User: What is the target?

Model: It is a DUF2750 domain-containing protein from Chitinophaga, possibly a single domain of it. The site is mostly helical, with acidic side chains set among hydrophobic ones.

User: Here is the target: MISEKEINALINQDANIRFEYTVKRIADFELVWVIEKAEKFILLGDNFGNYIFPIWPFKEFAEIFCVGEYADCRVSSIPLDEFLEVDIPHFREQGFKMSLFPLSTGKGGVVDIEMFLGVLGEELDKY

And the starting antibody Fv: VH: QVQLQQPGAELVKPGASVKLSCKASGYISATSAIHWVKQRPGRGLEWIGRIILGFGRAKYNEKFKSKATLTVDKPSSTAYMQLSSLTSEDSAVYYCARFDFGLTISIDYWGQGTTLTVSS VL: QAVVTQESALTTSPGETVTLTCRSSTGSSRGRYYFNWVQEKPDHLFTGLIGGGTNRIPGVPARFSGSLIGDKAALTITGAQTEDEAIYFCALYYSSQWVFGGGTKLTVL

Modelled complex:
């Protein structure tokens, strides 16, 4: 559980800092937080027609995203190993990109799956 | 395309340990897992566990947690299963297999199996 | 732990349609829950046939099809051939692990 002070500090950081924070927390806690609607993962879109899979480091950050058009979404978690073994191959096959810790204001970096995997692998090697 | 190469046979004494190899060749992503399966005559197939190749992260069937240890050599895409404290109950054929969660959600490639004989 | 149940043996004739069945003891499941079909021929030759209950693996003959009804999976061979004589295993992916059925010995006479 994270404090309201930490929440406010992180949501005001730029996308690079939120990205690094998210990788570290996923590696540490081995959980990936996602949002769902009607038992389907929610995808975001960009201006170029790409589908973007959003993930969060903690439940609270995903819940903050669930406003406006996402207000009826449910937050759930995926164990890291299951995410890697099951979800990543599906995302790769579908051509999805990823966003770590996006904000409902539309602020968020978009990364290729392979970049995410590389950075995560480096972080996991520290443990 | 993908091939999984296993040695054909191993003969070992009770109480020893053995390390079985499974070399993957062809296109194998870092998130692919190698699964290990035990087959004894008349006993069907038992799932032992799996290891994610690019991350070296293993998960085990509870029945095999004290018997098997899964490792990977990432540069060579070679998975290993070490079986310890061997008894006659460990005599079996051991397969490695690749699971694809992409489009087919299938066990799509199997090794030829390694026949392990534990004999005094 | 889940138990996967299959017929122990079935007999068919060339050209006939035969259906093998597979049932999980857990019934409907939460999370990821996938049936697979695998063929074993002599000399321990394993070949994947169907993934995700319905997806034919590339290279598998079109006479093989998979279907799902609830907690049951079925493998249908439409127009069985003599080379289809084999043992067919059902496998269930559930909770990040696999459970295999006992296998169905299919005889084609």
């Amino acid at each position: 559980m994270i404090s309201e002070k930490e929440i406010n500090a992180l949501i005001n950081q730029d996308a690079n800092i939120r990205f690094e924070y998210t990788v570290k927390r996923i590696a540490d806690f081995e959980l990936v937080w996602v949002i769902e609607k009607a038992e389907k993962f929610i995808l975001l879109g960009d201006n170029f027609g790409n589908y973007i899979f959003p993930i969060w480091p903690f439940k609270e950050f995903a819940e903050i995203f669930c406003v406006g058009e996402y207000a009826d979404c449910r937050v759930s978690s995926i164990p890291l190993d299951e995410f890697l073994e099951v979800d990543i191959p599906h995302f790769r096959e579908q051509g999805f990109k990823m966003s770590l810790f996006p904000l409902s204001t539309g602020k968020g970096g978009v990364v290729d799956i392979e970049m995410f995997l590389g950075v995560l692998g480096e972080e996991l090697d520290k443990y | 395309q993908v091939q999984l190469q296993q040695p054909g046979a191993e003969l070992v004494k009770p109480g020893a340990s053995v390390k079985l190899s499974c070399k993957a060749s062809g296109y194998i992503s870092a998130t692919s897992a190698i699964h290990w399966v035990k087959q004894r005559p008349g006993r069907g197939l038992e799932w032992i566990g799996r290891i994610i190749l690019g991350f070296g992260r293993a998960k085990y069937n509870e029945k095999f947690k004290s018997k098997a240890t899964l490792t990977v050599d990432k540069p060579s895409s070679t998975a290993y299963m070490q079986l310890s404290s061997l008894t006659s109950e460990d005599s079996a054929v051991y397969y490695c297999a690749r699971f694809d969660f992409g489009l087919t959600i299938s066990i799509d490639y199997w090794g030829q199996g390694t026949t392990l004989t534990v004999s005094s | 732990q889940a138990v996967v149940t299959q017929e122990s043996a079935l007999t068919t004739s060339p050209g006939e349609t035969v259906t093998l069945t597979c049932r999980s003891s857990t019934g409907s499941s939460r999370g990821r829950y996938y049936f697979n079909w695998v063929q074993e021929k002599p000399d321990h030759l394993f070949t994947g046939l169907i993934g995700g209950g319905t997806n034919r693996i590339p290279g598998v003959p079109a006479r093989f099809s998979g279907s799902l009804i609830g907690d049951k999976a079925a493998l249908t061979i439409t127009g069985a051939q003599t080379e289809d004589e084999a043992i067919y295993f059902c496998a269930l992916y559930y909770s990040s692990q696999w459970v295999f059925g006992g296998g169905t010995k299919l005889t084609v006479l």

How should I read the trials?

Model: All structures, and all gains, losses and ties, are computed rather than measured. Numbering runs sequentially along each chain. Antibody residues are marked heavy-chain or light-chain, and unmarked ones are the target's. Each trial is compared with the current lead, initially the starting design.

User: What does heavy-chain Asp100→Glu + light-chain Trp98→Leu do?

Model: Neither original residue, in CDR-H3 and CDR-L3 respectively, steadily touches the target. The pair is computed to be strongly favorable and becomes the current lead. The replacements make no steady contact either. Elsewhere, heavy-chain Arg50 gains packing on Asp81, heavy-chain Ile52 on Glu85 and light-chain Tyr34 on Val86, while heavy-chain Ala33 and His35 loosen from Glu85. The benefit may be indirect, through how the loops sit.

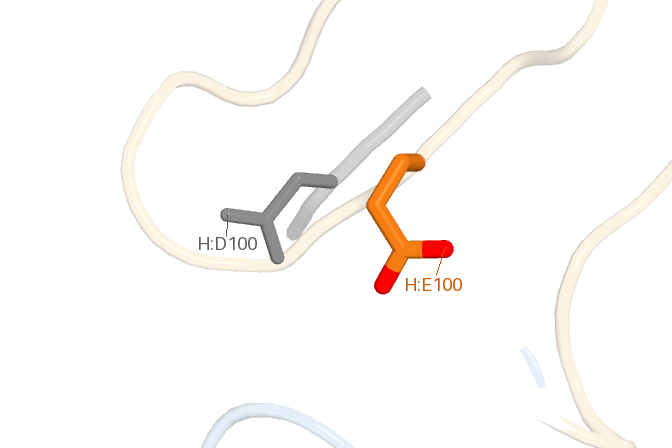
Heavy-chain Asp100→Glu, with the old side chain gray and the new one orange; target residues would be blue, but none is near enough to draw. Only one of the repeated predictions is pictured each time, with dashes for its possible hydrogen bonds; only those that persist from model to model count as bonds in the text.

User: And light-chain Arg32→Gln + Tyr93→Phe?

Model: In CDR-L1, light-chain Arg32 forms salt bridges with Glu82 and Asp87 and packs against Glu82 and Val86. In CDR-L3, light-chain Tyr93 hydrogen-bonds to Glu85 and rests on it and Val86. The result is computed to be highly unfavorable, with no reliable placement of the antibody. Losing the charge, the hydroxyl or both probably leaves acidic groups without partners.

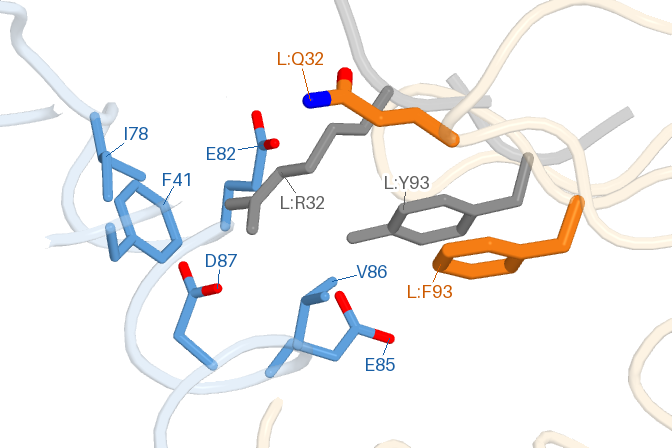
Light-chain Arg32→Gln + Tyr93→Phe beside target Glu82, Glu85, Val86 and Asp87.

User: What about heavy-chain Ser32→Thr + light-chain Tyr93→Trp?

Model: The CDR-H1 serine has no stable contact, while the tyrosine has its hydrogen bond and packing at Glu85 and Val86. This trial is computed to be favorable, and both swaps are kept. The threonine stays clear of the target. Tryptophan packs on Glu82 and Val86, as light-chain Tyr34 eases off Val86. The broader ring may outweigh the lost hydrogen bond, though neither swap is tested alone.

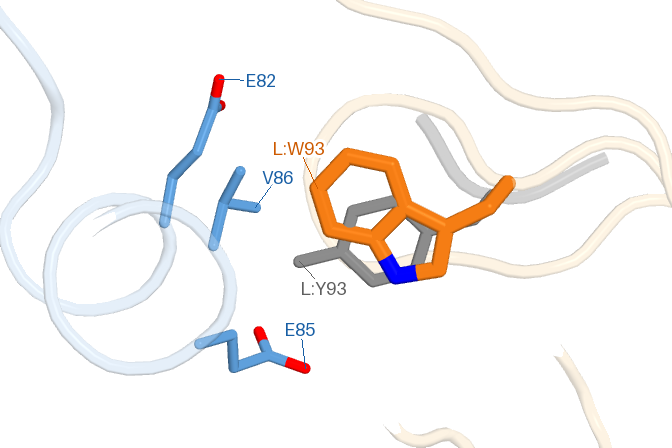
Light-chain Tyr93→Trp near target Glu82, Glu85 and Val86.

User: How does heavy-chain Leu103→Asn + light-chain Ser95→Thr + Ser96→Arg fare?

Model: The CDR-H3 leucine lies against Glu93. In CDR-L3, light-chain Ser95 grazes Glu82 and light-chain Ser96 hydrogen-bonds to Glu85. The combination is computed to be very unfavorable. Asparagine only brushes Glu93, and threonine makes no lasting contact. Arginine gains a salt bridge to Glu82, but the serine's bond is gone and light-chain Arg32 and Trp93 each lose some packing. The long side chain may crowd its neighbors.

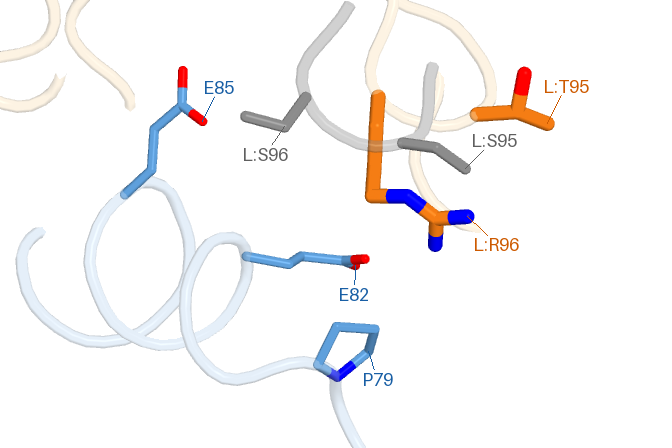
Light-chain Ser95→Thr + Ser96→Arg with target Pro79, Glu82 and Glu85.

User: And heavy-chain Ala33→Pro + light-chain Tyr34→Leu + Trp93→Tyr?

Model: The CDR-H1 alanine skims Glu85, the CDR-L1 tyrosine skims Val86, and the tryptophan covers Glu82 and Val86. Together the swaps are computed to be unfavorable. Proline packs on Glu85 and the restored tyrosine recovers its hydrogen bond, but leucine makes no steady contact and heavy-chain Ile52 slips off Glu85. Reduced aromatic cover around Val86 is one possible cause.

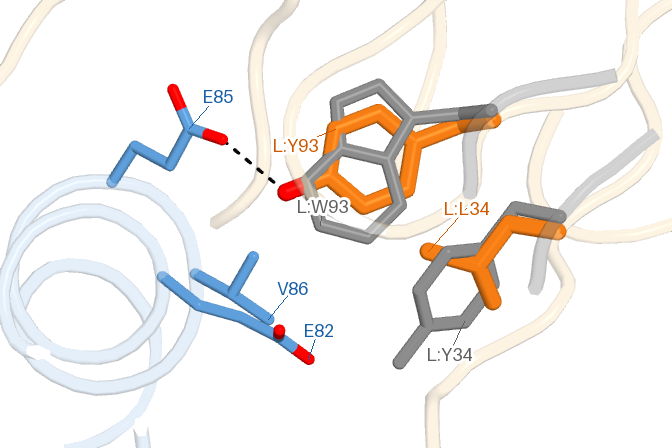
Light-chain Tyr34→Leu + Trp93→Tyr near target Glu82, Glu85 and Val86.

User: What happens with light-chain Ser28→Ala + Arg32→Pro?

Model: This CDR-L1 serine has no steady contact, whereas the arginine bridges Glu82 and Asp87. The effect is computed to be sharply unfavorable. Alanine also stays off the target, proline hardly reaches Glu82, and light-chain Trp93 loses its packing there. The missing salt bridges are the likeliest cause, and proline may also distort the loop.

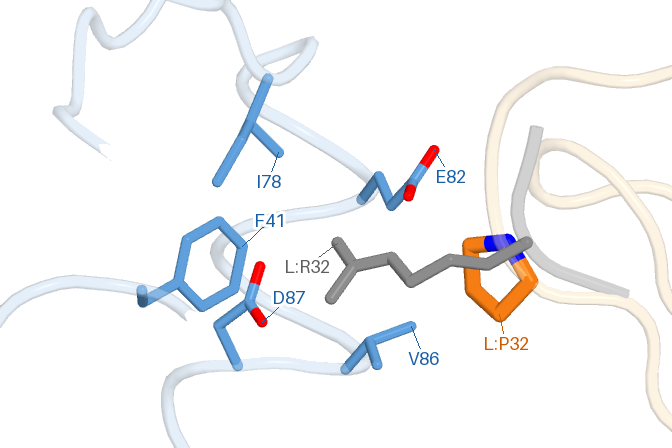
Light-chain Arg32→Pro beside target Glu82, Val86 and Asp87.

User: How about heavy-chain Ile52→Phe + light-chain Trp93→Phe?

Model: The isoleucine, in CDR-H2, sits against Asp81 and Glu85, and the tryptophan against Glu82 and Val86. This pair is computed to be unfavorable. Heavy-chain Phe52 also reaches Leu84, while light-chain Phe93 packs on Glu85 and Val86. Despite some gains nearby, heavy-chain Thr31 loses packing on Leu84, heavy-chain Arg57 on Asp81 and light-chain Arg32 on Val86. The new rings may be displacing useful contacts.

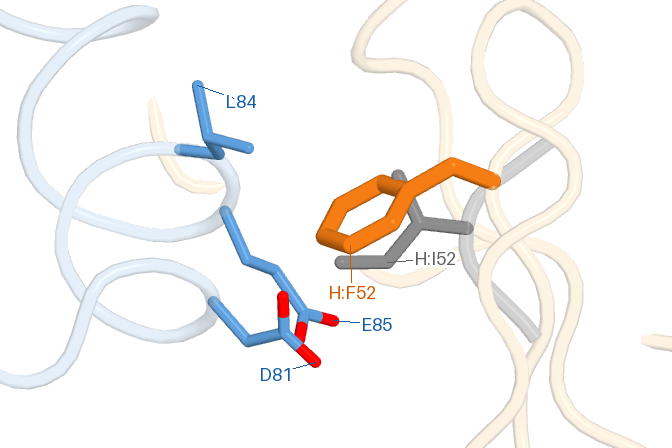
Heavy-chain Ile52→Phe against target Asp81, Leu84 and Glu85.

User: And heavy-chain Ile52→Met + light-chain Tyr34→Gly?

Model: The isoleucine rests on Asp81 and Glu85, and the tyrosine just grazes Val86. The outcome is computed to be strongly unfavorable. Methionine keeps those contacts and adds Leu84, while glycine has no stable contact. Light-chain Arg32 and Trp93 lose packing, light-chain Ser96 loses its bond to Glu85, and heavy-chain Glu100 comes near the like-charged Glu93. The tyrosine may have been bracing the light-chain loops.

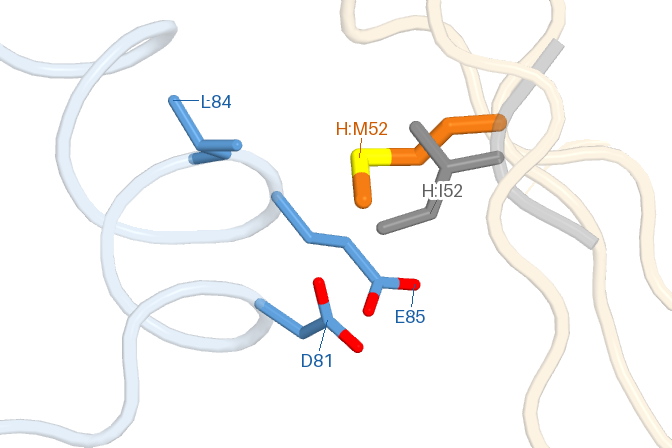
Heavy-chain Ile52→Met with target Asp81, Leu84 and Glu85.

User: What about heavy-chain Ala58→Thr + Ile107→Tyr + Asp108→Val?

Model: None of these residues, the first in CDR-H2 and the others in CDR-H3, steadily touches the target. The set is computed to be favorable and joins the current lead. The replacements make no steady contact either, but CDR-H3 appears to shift. Heavy-chain Phe101 trades packing on Glu85, Val86 and Pro89 for a backbone hydrogen bond to His90. Heavy-chain Leu103 gains a backbone bond to Glu93, and heavy-chain Thr31 bonds to Arg92. This rearrangement may explain the gain.

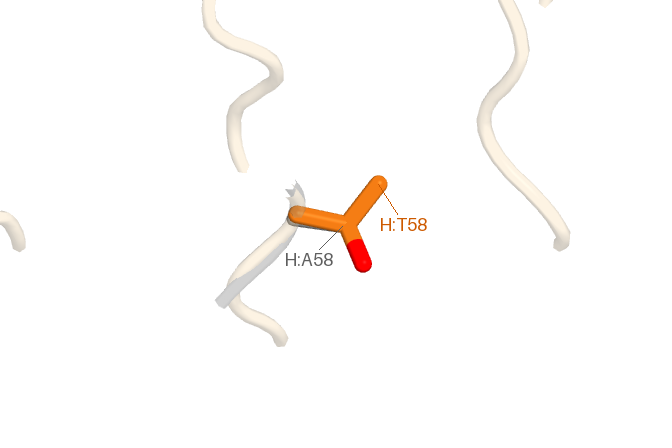
Heavy-chain Ala58→Thr, with no target residue close enough to show.

User: And heavy-chain Ile52→Leu + Gly102→Ser + light-chain Tyr34→Gly?

Model: The isoleucine contacts Asp81 and Glu85, the CDR-H3 glycine brushes His90 and Glu93, and the tyrosine now packs on Val86. These swaps are computed to be highly unfavorable. Serine hydrogen-bonds to His90 and Glu93, but leucine exchanges Glu85 for Leu84, and the new glycine leaves Val86. Heavy-chain Arg50 loses its salt bridge to Glu85, and heavy-chain Ser29 and Thr31 their bonds to Arg92. Those losses probably outweigh the additions.

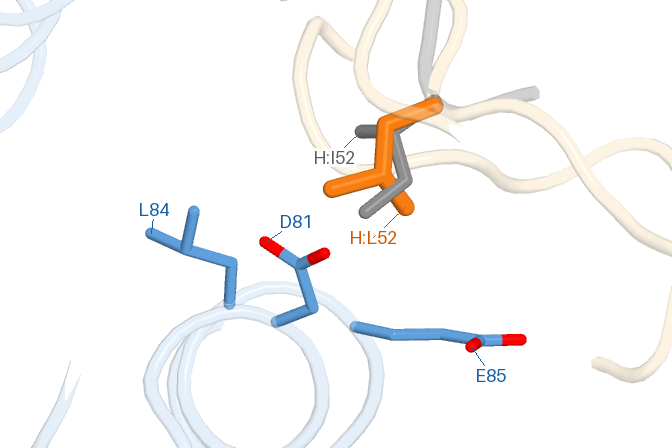
Heavy-chain Ile52→Leu near target Asp81, Leu84 and Glu85.

User: What does heavy-chain Glu100→Gln + Phe101→Gly + Leu103→Asn do?

Model: The glutamate lies on Pro89, and the phenylalanine's backbone bonds to His90. The leucine packs on His90 and Gln94, with a backbone bond to Glu93. The change is computed to be roughly neutral, so the current lead stays. Glutamine keeps Pro89 and bonds to Glu85's backbone, glycine skims Glu85 and Val86, and asparagine loses contact. Heavy-chain Thr104 swaps its bonds to Glu93 for packing on His90. This loop seems able to settle in several ways.

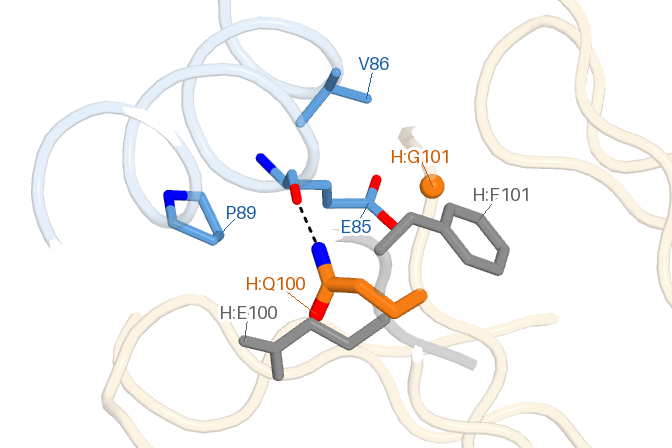
Heavy-chain Glu100→Gln + Phe101→Gly with target Glu85, Val86 and Pro89.

User: How about light-chain Arg32→Trp + Ser96→Asn?

Model: The arginine pairs with Glu82 and Asp87, and the serine bonds to Glu85. This is computed to be very unfavorable, and no trustworthy complex emerges. Tryptophan offers bulk without charge, which likely suits those acids poorly, though asparagine could contribute too.

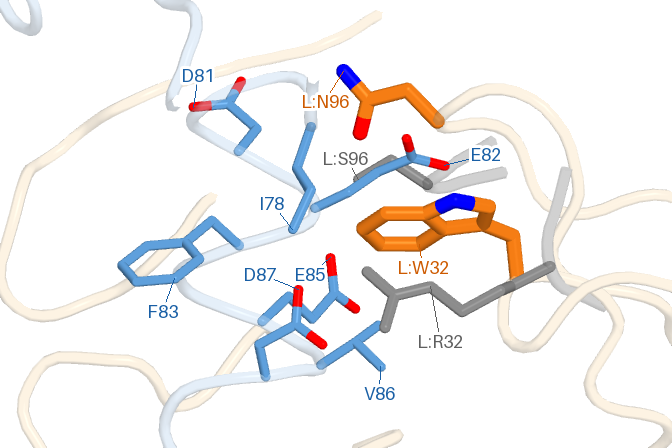
Light-chain Arg32→Trp + Ser96→Asn beside target Glu82, Glu85, Val86 and Asp87.

User: And heavy-chain Ile52→Gly + Arg57→Ser?

Model: Both sit in CDR-H2 and pack on Asp81. The isoleucine also touches Glu85, and the arginine forms salt bridges with Glu30 and Asp81. Shortening them is computed to be strongly unfavorable, leaving the antibody's position uncertain. Presumably too much packing and charge pairing disappear together.

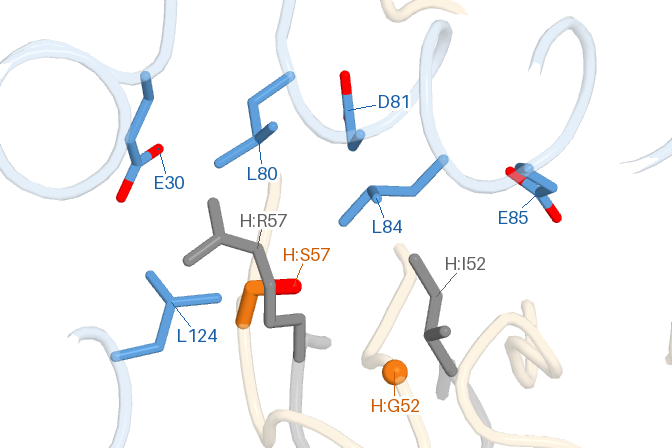
Heavy-chain Ile52→Gly + Arg57→Ser near target Glu30, Asp81, Leu84 and Glu85.

User: What about heavy-chain Arg50→Gly + light-chain Arg32→Leu?

Model: The heavy-chain arginine, in CDR-H2, bridges Asp81 and Glu85, and the light-chain one bridges Glu82 and Asp87. The pair is computed to be sharply unfavorable, without a dependable binding arrangement. Stripping positive charge from both sides of the acidic patch is the probable reason.

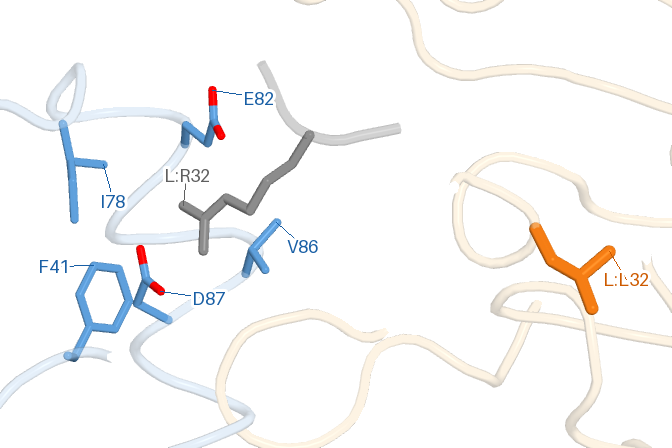
Light-chain Arg32→Leu, overlaid on the earlier design's pose, near target Glu82, Val86 and Asp87.

User: And heavy-chain Arg50→Lys + Arg57→Ser?

Model: Both arginines pair with Asp81, the first also with Glu85 and the second with Glu30. The trial is computed to be highly unfavorable. Lysine preserves its predecessor's salt bridges, but serine only grazes Glu30, Leu80, Asp81 and Leu84. Heavy-chain Lys59 picks up Asp81, yet heavy-chain Ser29 and Thr31 lose Arg92. The lost bridges at heavy-chain position 57 look the likelier cause, though lysine is not cleared.

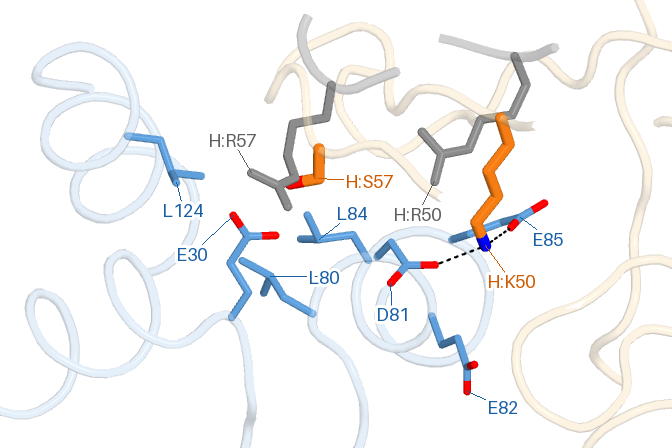
Heavy-chain Arg50→Lys + Arg57→Ser with target Glu30, Asp81 and Glu85.

User: What happens with heavy-chain Thr31→Met + Arg57→Val?

Model: The CDR-H1 threonine nestles against Leu84, Ile88 and Leu117 and bonds to Arg92, while the arginine holds Glu30 and Asp81. The result is computed to be very unfavorable, with no convincing placement on the target. Valine cannot form salt bridges, and methionine lacks the hydroxyl and may be too long, so either could be responsible.

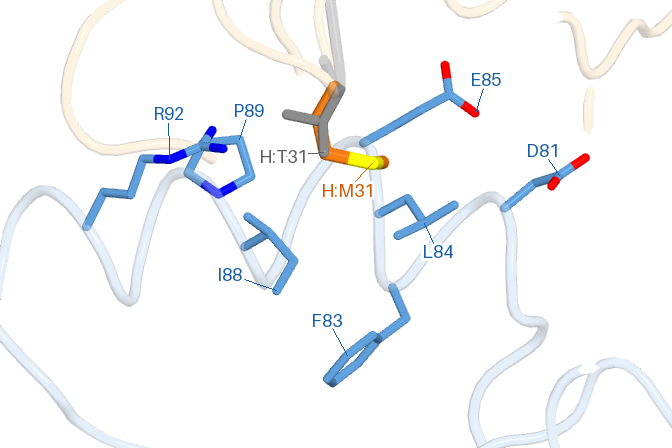
Heavy-chain Thr31→Met, overlaid on the earlier design's pose, near target Leu84, Ile88 and Arg92.

User: Which design is best overall?

Model: It carries heavy-chain Ser32→Thr + Ala58→Thr + Asp100→Glu + Ile107→Tyr + Asp108→Val and light-chain Tyr93→Trp + Trp98→Leu. It is computed to be much more favorable than the start, with a confidently predicted interface.

Its sequences are: VH: QVQLQQPGAELVKPGASVKLSCKASGYISATTAIHWVKQRPGRGLEWIGRIILGFGRTKYNEKFKSKATLTVDKPSSTAYMQLSSLTSEDSAVYYCARFEFGLTISYVYWGQGTTLTVSS VL: QAVVTQESALTTSPGETVTLTCRSSTGSSRGRYYFNWVQEKPDHLFTGLIGGGTNRIPGVPARFSGSLIGDKAALTITGAQTEDEAIYFCALWYSSQLVFGGGTKLTVL

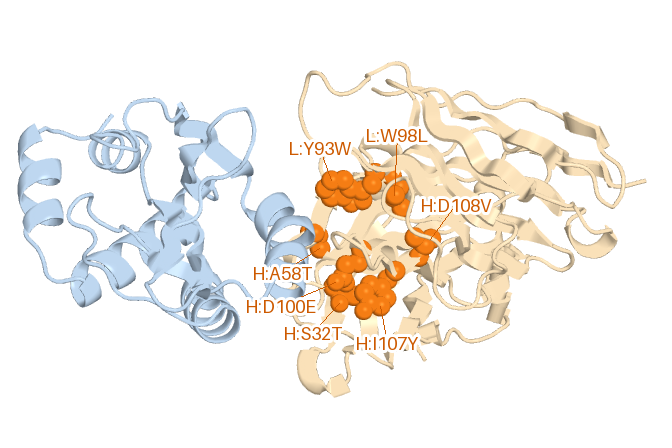
The final complex, with the target pale blue, the antibody pale orange and side chains that differ from the start as orange spheres.

User: So what does this target want from a binder?

Model: The predictions favor arginines facing its acids: heavy-chain Arg50 at Asp81 and Glu85, heavy-chain Arg57 at Glu30 and Asp81, and light-chain Arg32 at Glu82 and Asp87. Around Glu85 and Val86, they favor aromatic light-chain Trp93 and Tyr34, a small hydrogen-bonding light-chain Ser96, and branched heavy-chain Ile52. Compact heavy-chain Thr31 fits by Leu84, Ile88 and Leu117. Heavy-chain Phe55, never varied, covers the neighboring leucines.

CDR-H3 appears more adaptable, and swaps outside direct contact may help by positioning loops. Since swaps come in groups, individual preferences remain inferences. The predictions argue against replacing those arginines, removing light-chain Tyr34, exchanging heavy-chain Ile52, or adding a contact that dislodges its neighbors.